The starting design was a 113-residue nanobody (VHH) modelled against an IS66 Orf2-like protein from Planctomycetia. All structures and binding effects described here were computed, and none was measured.

Target sequence: MIALTGSLRVFVCTQPADMRRSFDGLCGMAQNLMKQDPLSGHLFLFRNRNRDRLKILYWNNDGLVIWYKRLEQGTWQVPWRAPHFLIQML

Starting nanobody: DVQLVESGGGLVQPGGSLRLSCAASESISSWDLLAWYRQGPGEQRELVAVIFSSGRTLYADSVKGRFTISRDNAKNMVYLLMSNLRPEDTAVYYCNRLLADPWGQGTQVTVSS

Folding the sequences together gives this model.
Amino acid sequence: MIALTGSLRVFVCTQPADMRRSFDGLCGMAQNLMKQDPLSGHLFLFRNRNRDRLKILYWNNDGLVIWYKRLEQGTWQVPWRAPHFLIQML
Amino acid sequence: DVQLVESGGGLVQPGGSLRLSCAASESISSWDLLAWYRQGPGEQRELVAVIFSSGRTLYADSVKGRFTISRDNAKNMVYLLMSNLRPEDTAVYYCNRLLADPWGQGTQVTVSS
Repeated sequence: MIALTGSLRVFVCTQPADMRRSFDGLCGMAQNLMKQDPLSGHLFLFRNRNRDRLKILYWNNDGLVIWYKRLEQGTWQVPWRAPHFLIQML
Repeated sequence: DVQLVESGGGLVQPGGSLRLSCAASESISSWDLLAWYRQGPGEQRELVAVIFSSGRTLYADSVKGRFTISRDNAKNMVYLLMSNLRPEDTAVYYCNRLLADPWGQGTQVTVSS
């Protein structure tokens, strides 16, 4: 079985991320903590300790992109029922 | 509970085009991450395309250049425009928020000559 070549996956970091981290810092977390390739084209999700801030790091054709949002009320939730092969908690 | 209704699937020949639609039972304007997934015969469900609230999009490599995800917050709709379809695109297609349950029934796309 060819392992999901050409697929798009979501990896959620279980450790809180310091939101002062930017491209290199979050790549370091993806590589060293999550054991994944941040240049793979997959989505890497990082929340702060309070979980009111979410950064999504991904490689698009020519560069790294960070999507960043702060909730003014509530927290970023990850559904526990999500299929493990689509959304992986690392 | 949120309900999602996918539609627009059907039988199409290789090289053909289809536009899939997804209607949500509540407003999608606050949904930051919307996605299309698919599940082929005997395969695991895979993520096909993502659209962020910013309008940015991402695609699985297997569909880049052929598929386009879009959203219309005013009409409460998510779309997947599929072109240059191939037999390998045969699957049930689902829409959802990237980080959410539940799932709709999906819409069948069959690419066969």

Residues are numbered sequentially along each chain, without an antibody numbering scheme. The binder's CDRs lay across a largely hydrophobic set of target strands. In CDR1, D32 packed against target W67 and formed a salt bridge with target K69, while L33 met target I56. In CDR2, F52 rested on target I56, Y58 and W67, R56 on target V65, and L58 on target L43 and Y58. In CDR3, L98 reached target V10, and L99 reached target L45 and P79. The framework engaged the target's loops at G6, L8, F85 and L86.

## Variant 1: L58P

The CDR2 change L58P greatly improved predicted binding. Proline packed against target L43 and Y58, just as leucine had, so the contacts alone did not explain the gain. Its compact ring may have stiffened the backbone while preserving the nonpolar contact. L58P was carried forward.

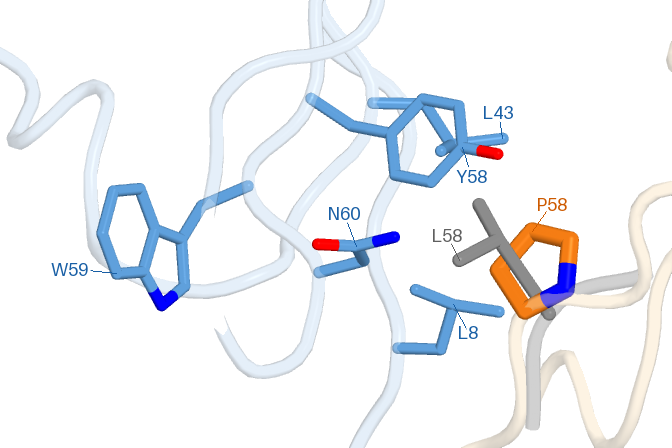
L58P near target L8, L43 and Y58, with the old side chain gray, the new one orange and target residues blue. Only one of the repeated predictions is pictured each time, with dashes for its possible hydrogen bonds; the text follows the consensus of the predictions, so the two can differ.

## Variant 2: V50I and F52D

With V50I and F52D in CDR2, predicted affinity fell sharply below that of the best design so far, and no reliable pose emerged. V50 had grazed target L8 and L43, while F52 had covered target I56, Y58 and W67. Placing a charge on that hydrophobic patch was a plausible cause, although the two changes were not separated.

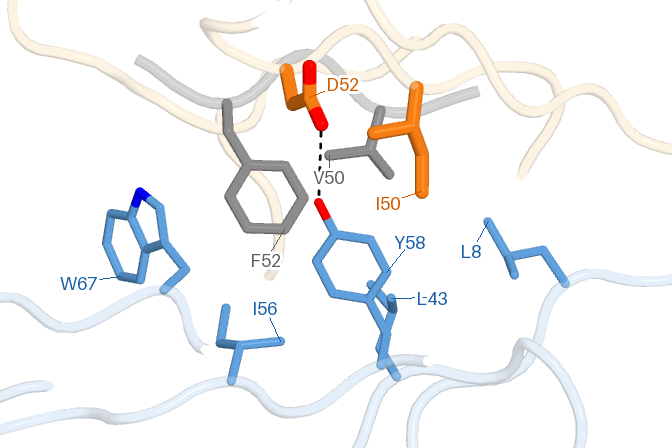
V50I and F52D with target L8, L43, I56, Y58 and W67.

## Variant 3: R56W and P58V

After R56W and P58V, the binder was predicted to bind about as before. Tryptophan gave up arginine's packing on target V65 and only brushed target Y58. Valine kept proline's partners and added target L8, while binder S53 lost its hydrogen bond to target W67. Gains and losses may have cancelled, and neither change was kept.

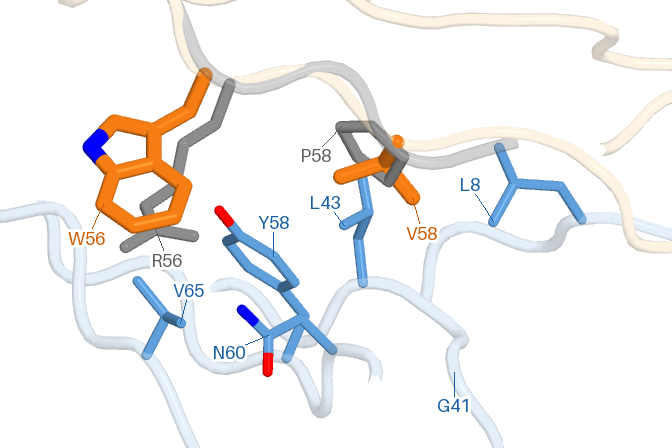
R56W and P58V with target L8, L43, Y58 and V65.

## Variant 4: S30Y

S30Y in CDR1 made predicted binding much worse. Serine had lightly touched target K69, whereas tyrosine found no stable partner. The pose moved, and binder L99 came away from target P79. The large ring apparently added nothing at this edge of the interface, though the contacts did not show why the binder moved.

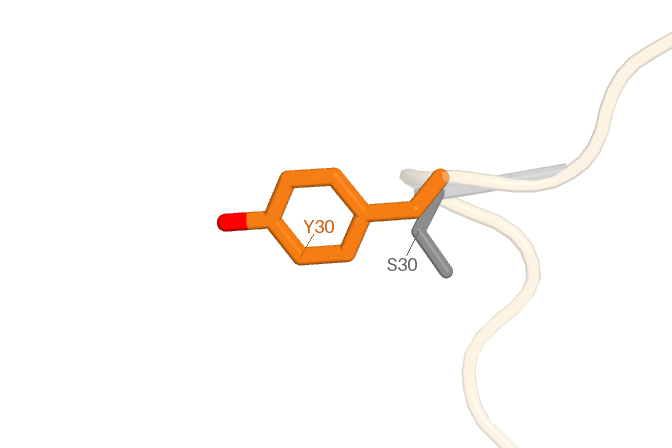
S30Y, with the old binder laid onto the new pose and no target residue close enough to draw.

## Variant 5: D32E

With D32E, predicted affinity dropped steeply, and the binder could not be placed with confidence. Aspartate had packed against target W67 and paired with target K69. Glutamate retains the charge but is one methylene longer, which may have suited this site less well. Without a pose, that explanation remained tentative.

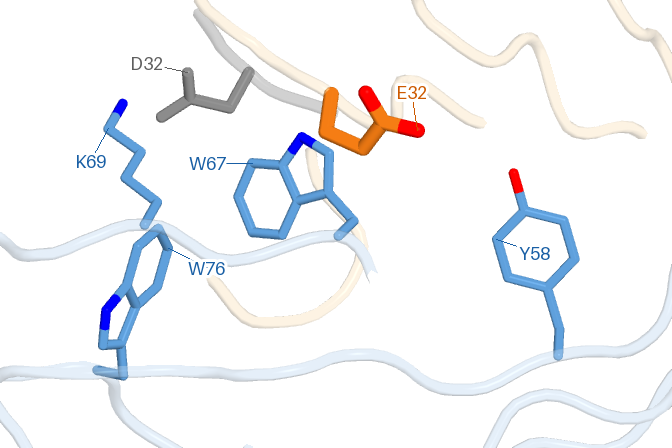
D32E with target Y58, W67, K69 and W76.

## Variant 6: S30W and L99H

After S30W and L99H, the binder was expected to bind far more loosely, and its pose was uncertain. Position 30, previously just touching target K69, again received a large aromatic. In CDR3, a more polar histidine replaced the leucine resting on target P79. Either change could have been responsible.

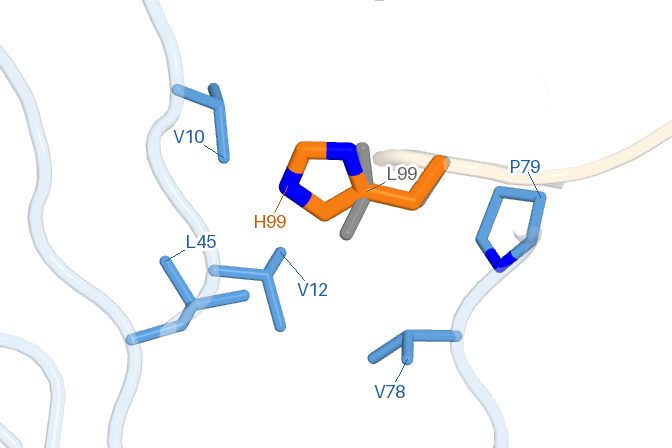
L99H laid onto the earlier design's pose, near target V10, L45 and P79.

## Variant 7: L33F and L98I

L33F and L98I together severely weakened predicted binding and left no dependable pose. L33 had packed against target I56, and L98 had made slight contact with target V10 and L43. Both replacements were hydrophobic, which suggested that size or branching mattered at one or both sites.

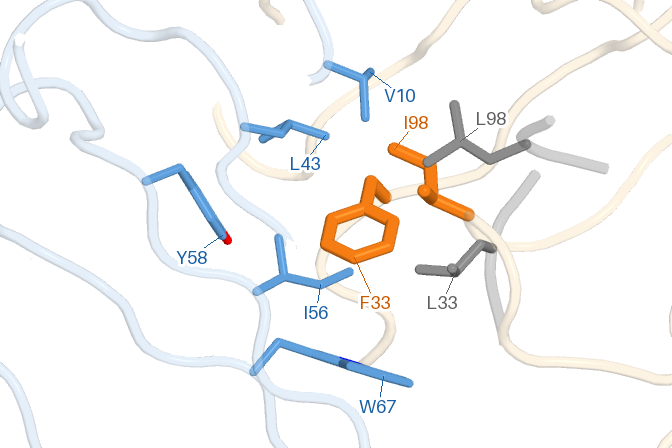
L33F and L98I with target V10, L43, I56 and W67.

## Variant 8: S54Y and Y59R

With S54Y and Y59R in CDR2, predicted affinity went down. Tyrosine turned a glancing contact with target W67 into packing and hydrogen-bonded to the backbone of target Y68. Arginine, like the residue it replaced, only skimmed target L8. Binder K64 gained a hydrogen bond to target N61, but S53 lost its bond to target W67 and R56 left target V65. The new contacts apparently did not make up for those displaced.

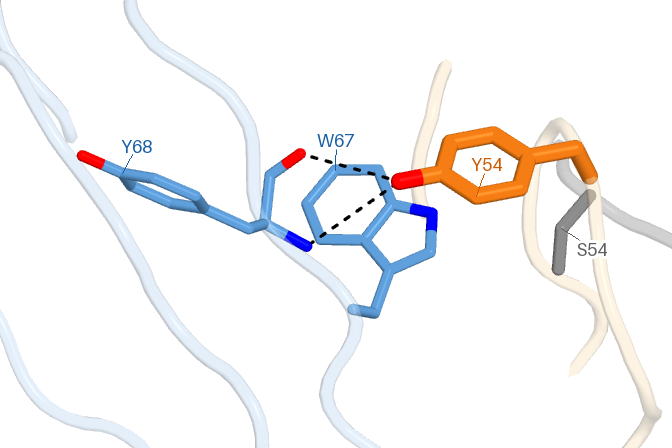
S54Y with target W67 and Y68.

## Variant 9: P58F and D101L

After P58F and D101L, the binder was predicted to bind much less tightly. Phenylalanine added target L8 to the contacts with target L43 and Y58. Leucine kept aspartate's faint contact with target P79 but not with target R81. The pose shifted, separating binder S53, R56 and A60 from target W67, V65 and S7, respectively. Crowding at position 58 was one possible cause.

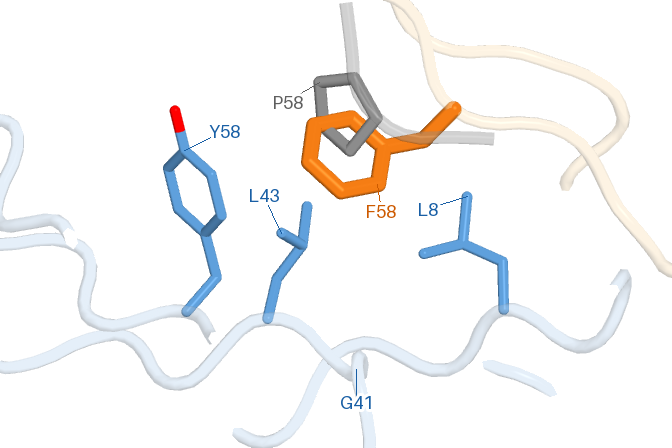
P58F with target L8, L43 and Y58.

## Variant 10: R56K and Y59W

R56K and Y59W left predicted binding far weaker. Lysine lost arginine's contact with target V65 and just reached target Y58, while tryptophan packed more fully on target L8 than tyrosine had. The binder moved, losing the S53 hydrogen bond, the A60 contact with target S7, and the backbone hydrogen bond between D61 and target G6. Added bulk beside target L8 may have pushed the framework off this loop.

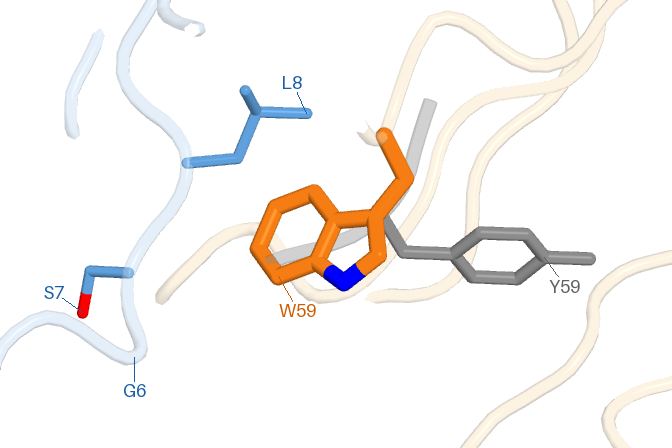
Y59W with target G6, S7 and L8.

## Variant 11: F52P

With F52P, predicted affinity declined sharply. Proline lost target I56 and only grazed target Y58 and W67. In the altered pose, binder L33 reached target W67, and R56 traded target V65 for packing on target N60 and a salt bridge with target D62. However, the S53 hydrogen bond and the P58 contact with target L43 disappeared. Proline was probably too short for this patch and may have distorted CDR2.

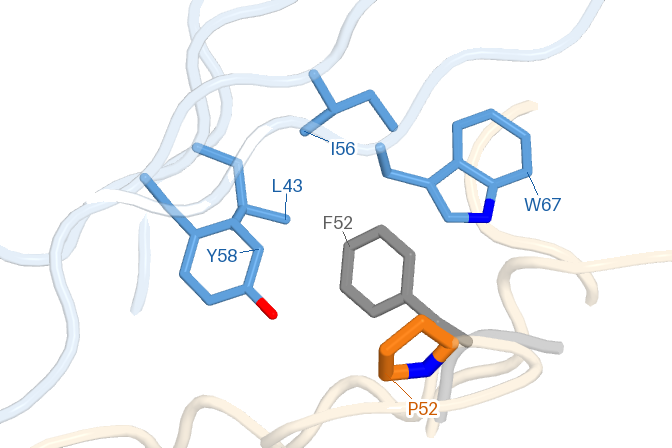
F52P with target L43, I56, Y58 and W67.

## Variant 12: P58F

After P58F alone, the binder was expected to bind far more weakly. Phenylalanine retained target L43 and Y58, but its neighbors suffered: binder F52 lost target Y58, S53 lost target W67 and R56 lost target V65. This variant isolated the cost of the change and suggested that a large ring here unseated the rest of CDR2.

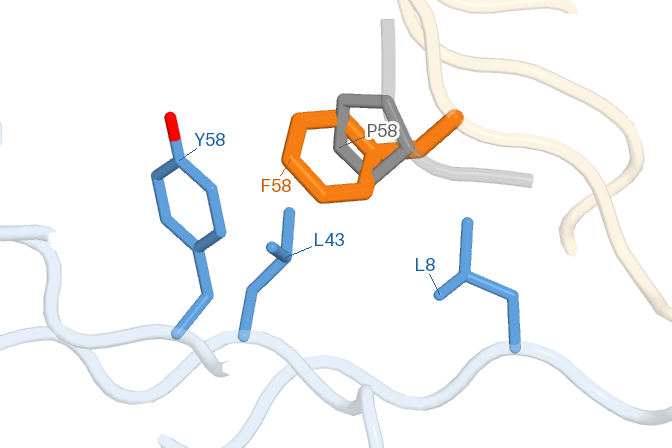
P58F with target L8, L43 and Y58.

## Variant 13: V50E and S54N

V50E and S54N greatly reduced predicted binding, and no credible pose was obtained. Valine had sat at the edge of target L8 and L43, and serine had brushed target W67. A carboxylate beside two leucines would be costly to bury, although a contribution from S54N could not be excluded.

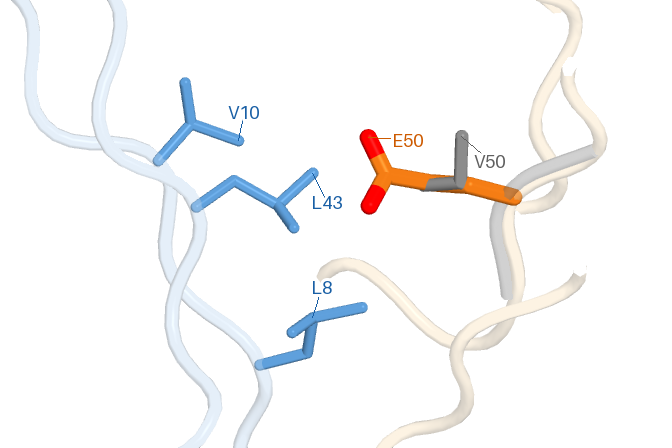
V50E laid onto the earlier design's pose, near target L8, V10 and L43.

## Variant 14: R56S and A100G

With R56S and A100G, predicted affinity rose. Serine exchanged arginine's packing on target V65 for a hydrogen bond to target Y58. In CDR3, glycine came lightly against target P79, where alanine had made no lasting contact. The new bond or a more adaptable loop could have supplied the gain. Both changes were carried forward with L58P.

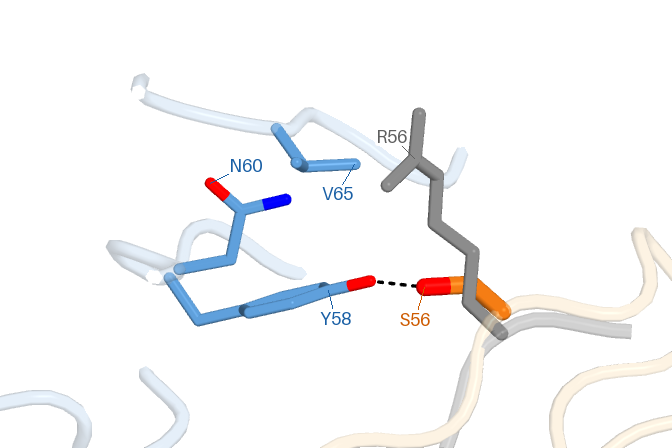
R56S with target Y58, N60 and V65.

## Variant 15: F52L and D101G

After F52L and D101G, the binder was predicted to bind more tightly than the best design so far. Leucine released target I56 but still packed on target Y58 and W67, and binder V50 settled against target L43. Position 101 swapped a slight contact with target P79 for one with target F85. In the framework, Y37 and R45 moved from target L86 to target F85 and H84, respectively, and Q44 lost target F85. The smaller residues may have allowed a better fit, but neither could be credited alone. Both were carried forward.

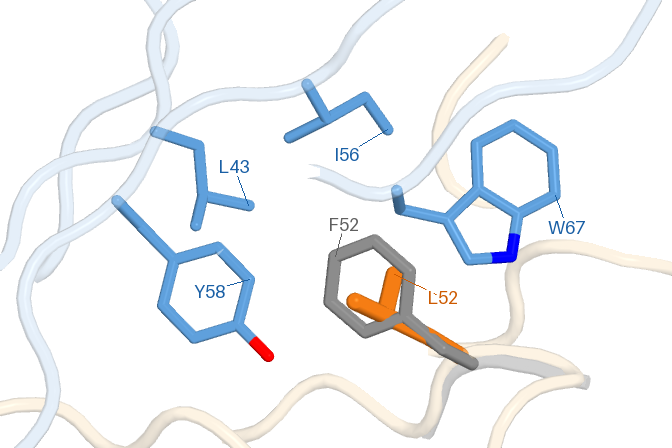
F52L with target L43, I56, Y58 and W67.

## Variant 16: S56M and G100S

S56M and G100S worsened predicted binding. Methionine packed on target Y58 and V65 but gave up serine's hydrogen bond. At position 100, serine lost glycine's light contacts with target P79 and F85. Binder Y37 and N96 also left target F85, and R45 left target H84. The result was consistent with a preference for the hydrogen bond, the glycine or both.

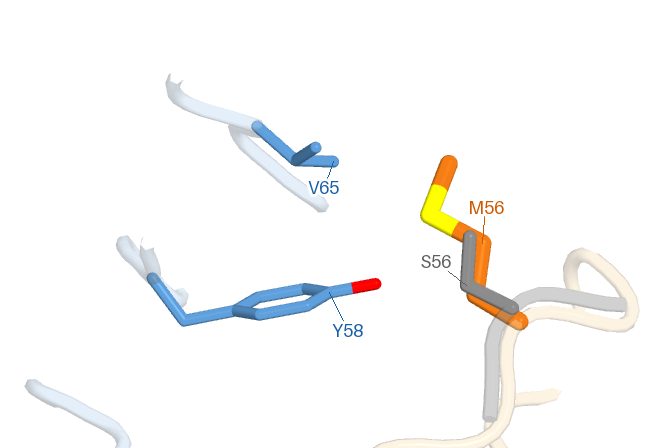
S56M with target Y58 and V65.

## Variant 17: D32E and S54G

With D32E and S54G, predicted affinity decreased. In this background, glutamate preserved the packing on target W67 and the salt bridge with target K69. Glycine lost serine's slight contact with target W67, while binder S53 gained a backbone hydrogen bond to that residue. These contacts did not readily explain the decline.

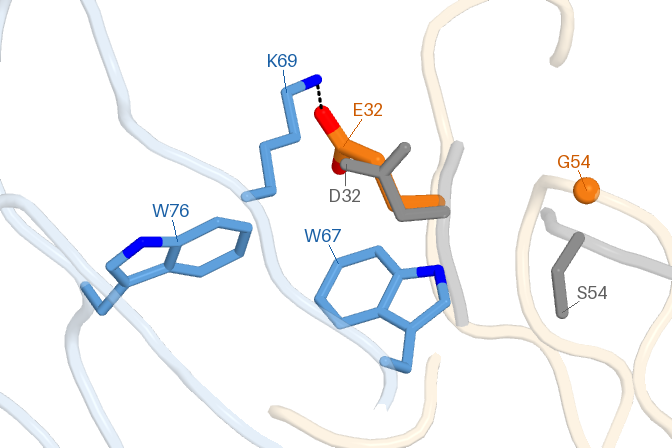
D32E and S54G with target W67, K69 and W76.

## Variant 18: Y59R and L98Y

After Y59R and L98Y, the binder was expected to bind much more loosely. Position 59 still only grazed target L8, and tyrosine at 98 lost leucine's packing on target V10. The pose changed, bringing binder L99 onto target V10 and I87, and D32 onto target W76. Meanwhile, L33 left target I56 and W67, and Y37 left target F85. Tyrosine may have been too large for the leucine's site, though its effect was not isolated.

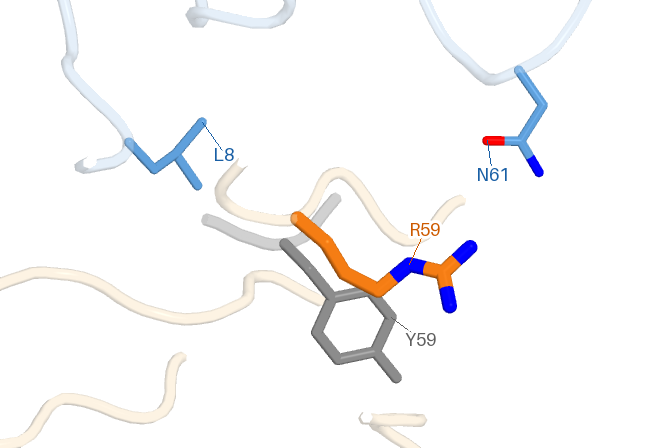
Y59R with target L8 and N61.

## Final design and target preferences

Variant 15 was the best design overall, carrying F52L, R56S, L58P, A100G and D101G. Its modelled interface was confident, and its predicted binding was far better than that of the starting design.

Final nanobody: DVQLVESGGGLVQPGGSLRLSCAASESISSWDLLAWYRQGPGEQRELVAVILSSGSTPYADSVKGRFTISRDNAKNMVYLLMSNLRPEDTAVYYCNRLLGGPWGQGTQVTVSS

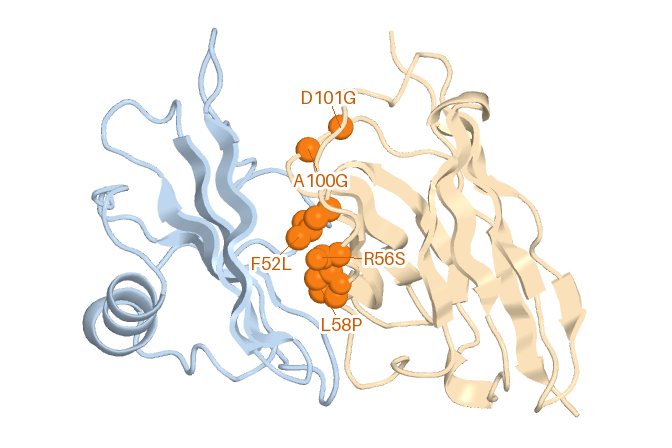
The final complex, with the target pale blue, the binder pale orange and side chains that differ from the start as orange spheres.

The predictions favored modestly sized nonpolar side chains over the target's strands. Binder L33 and L52 covered target I56, Y58 and W67, V50 and P58 met target L43, and L98 and L99 reached target V10, L45 and P79. Short polar residues complemented this core: D32 paired with target K69, while S53 and S56 hydrogen-bonded to target W67 and Y58. Glycines at 100 and 101 were favored in combination with other changes. The framework held both flanks, with D61 and S62 bonded to the backbone of target G6, and Y37, R45 and W103 against target H84 and F85.

The clearest changes to avoid, each predicted to be harmful alone, were tyrosine at 30, glutamate at 32, proline at 52 and phenylalanine at 58. Paired changes also argued, less directly, against acidic residues at 50 or 52, larger rings at 33, 59 or 98, and arginine at 59. Overall, the predictions favored compact residues that kept CDR2 and the framework seated over bulky ones that added a local contact at their neighbors' expense.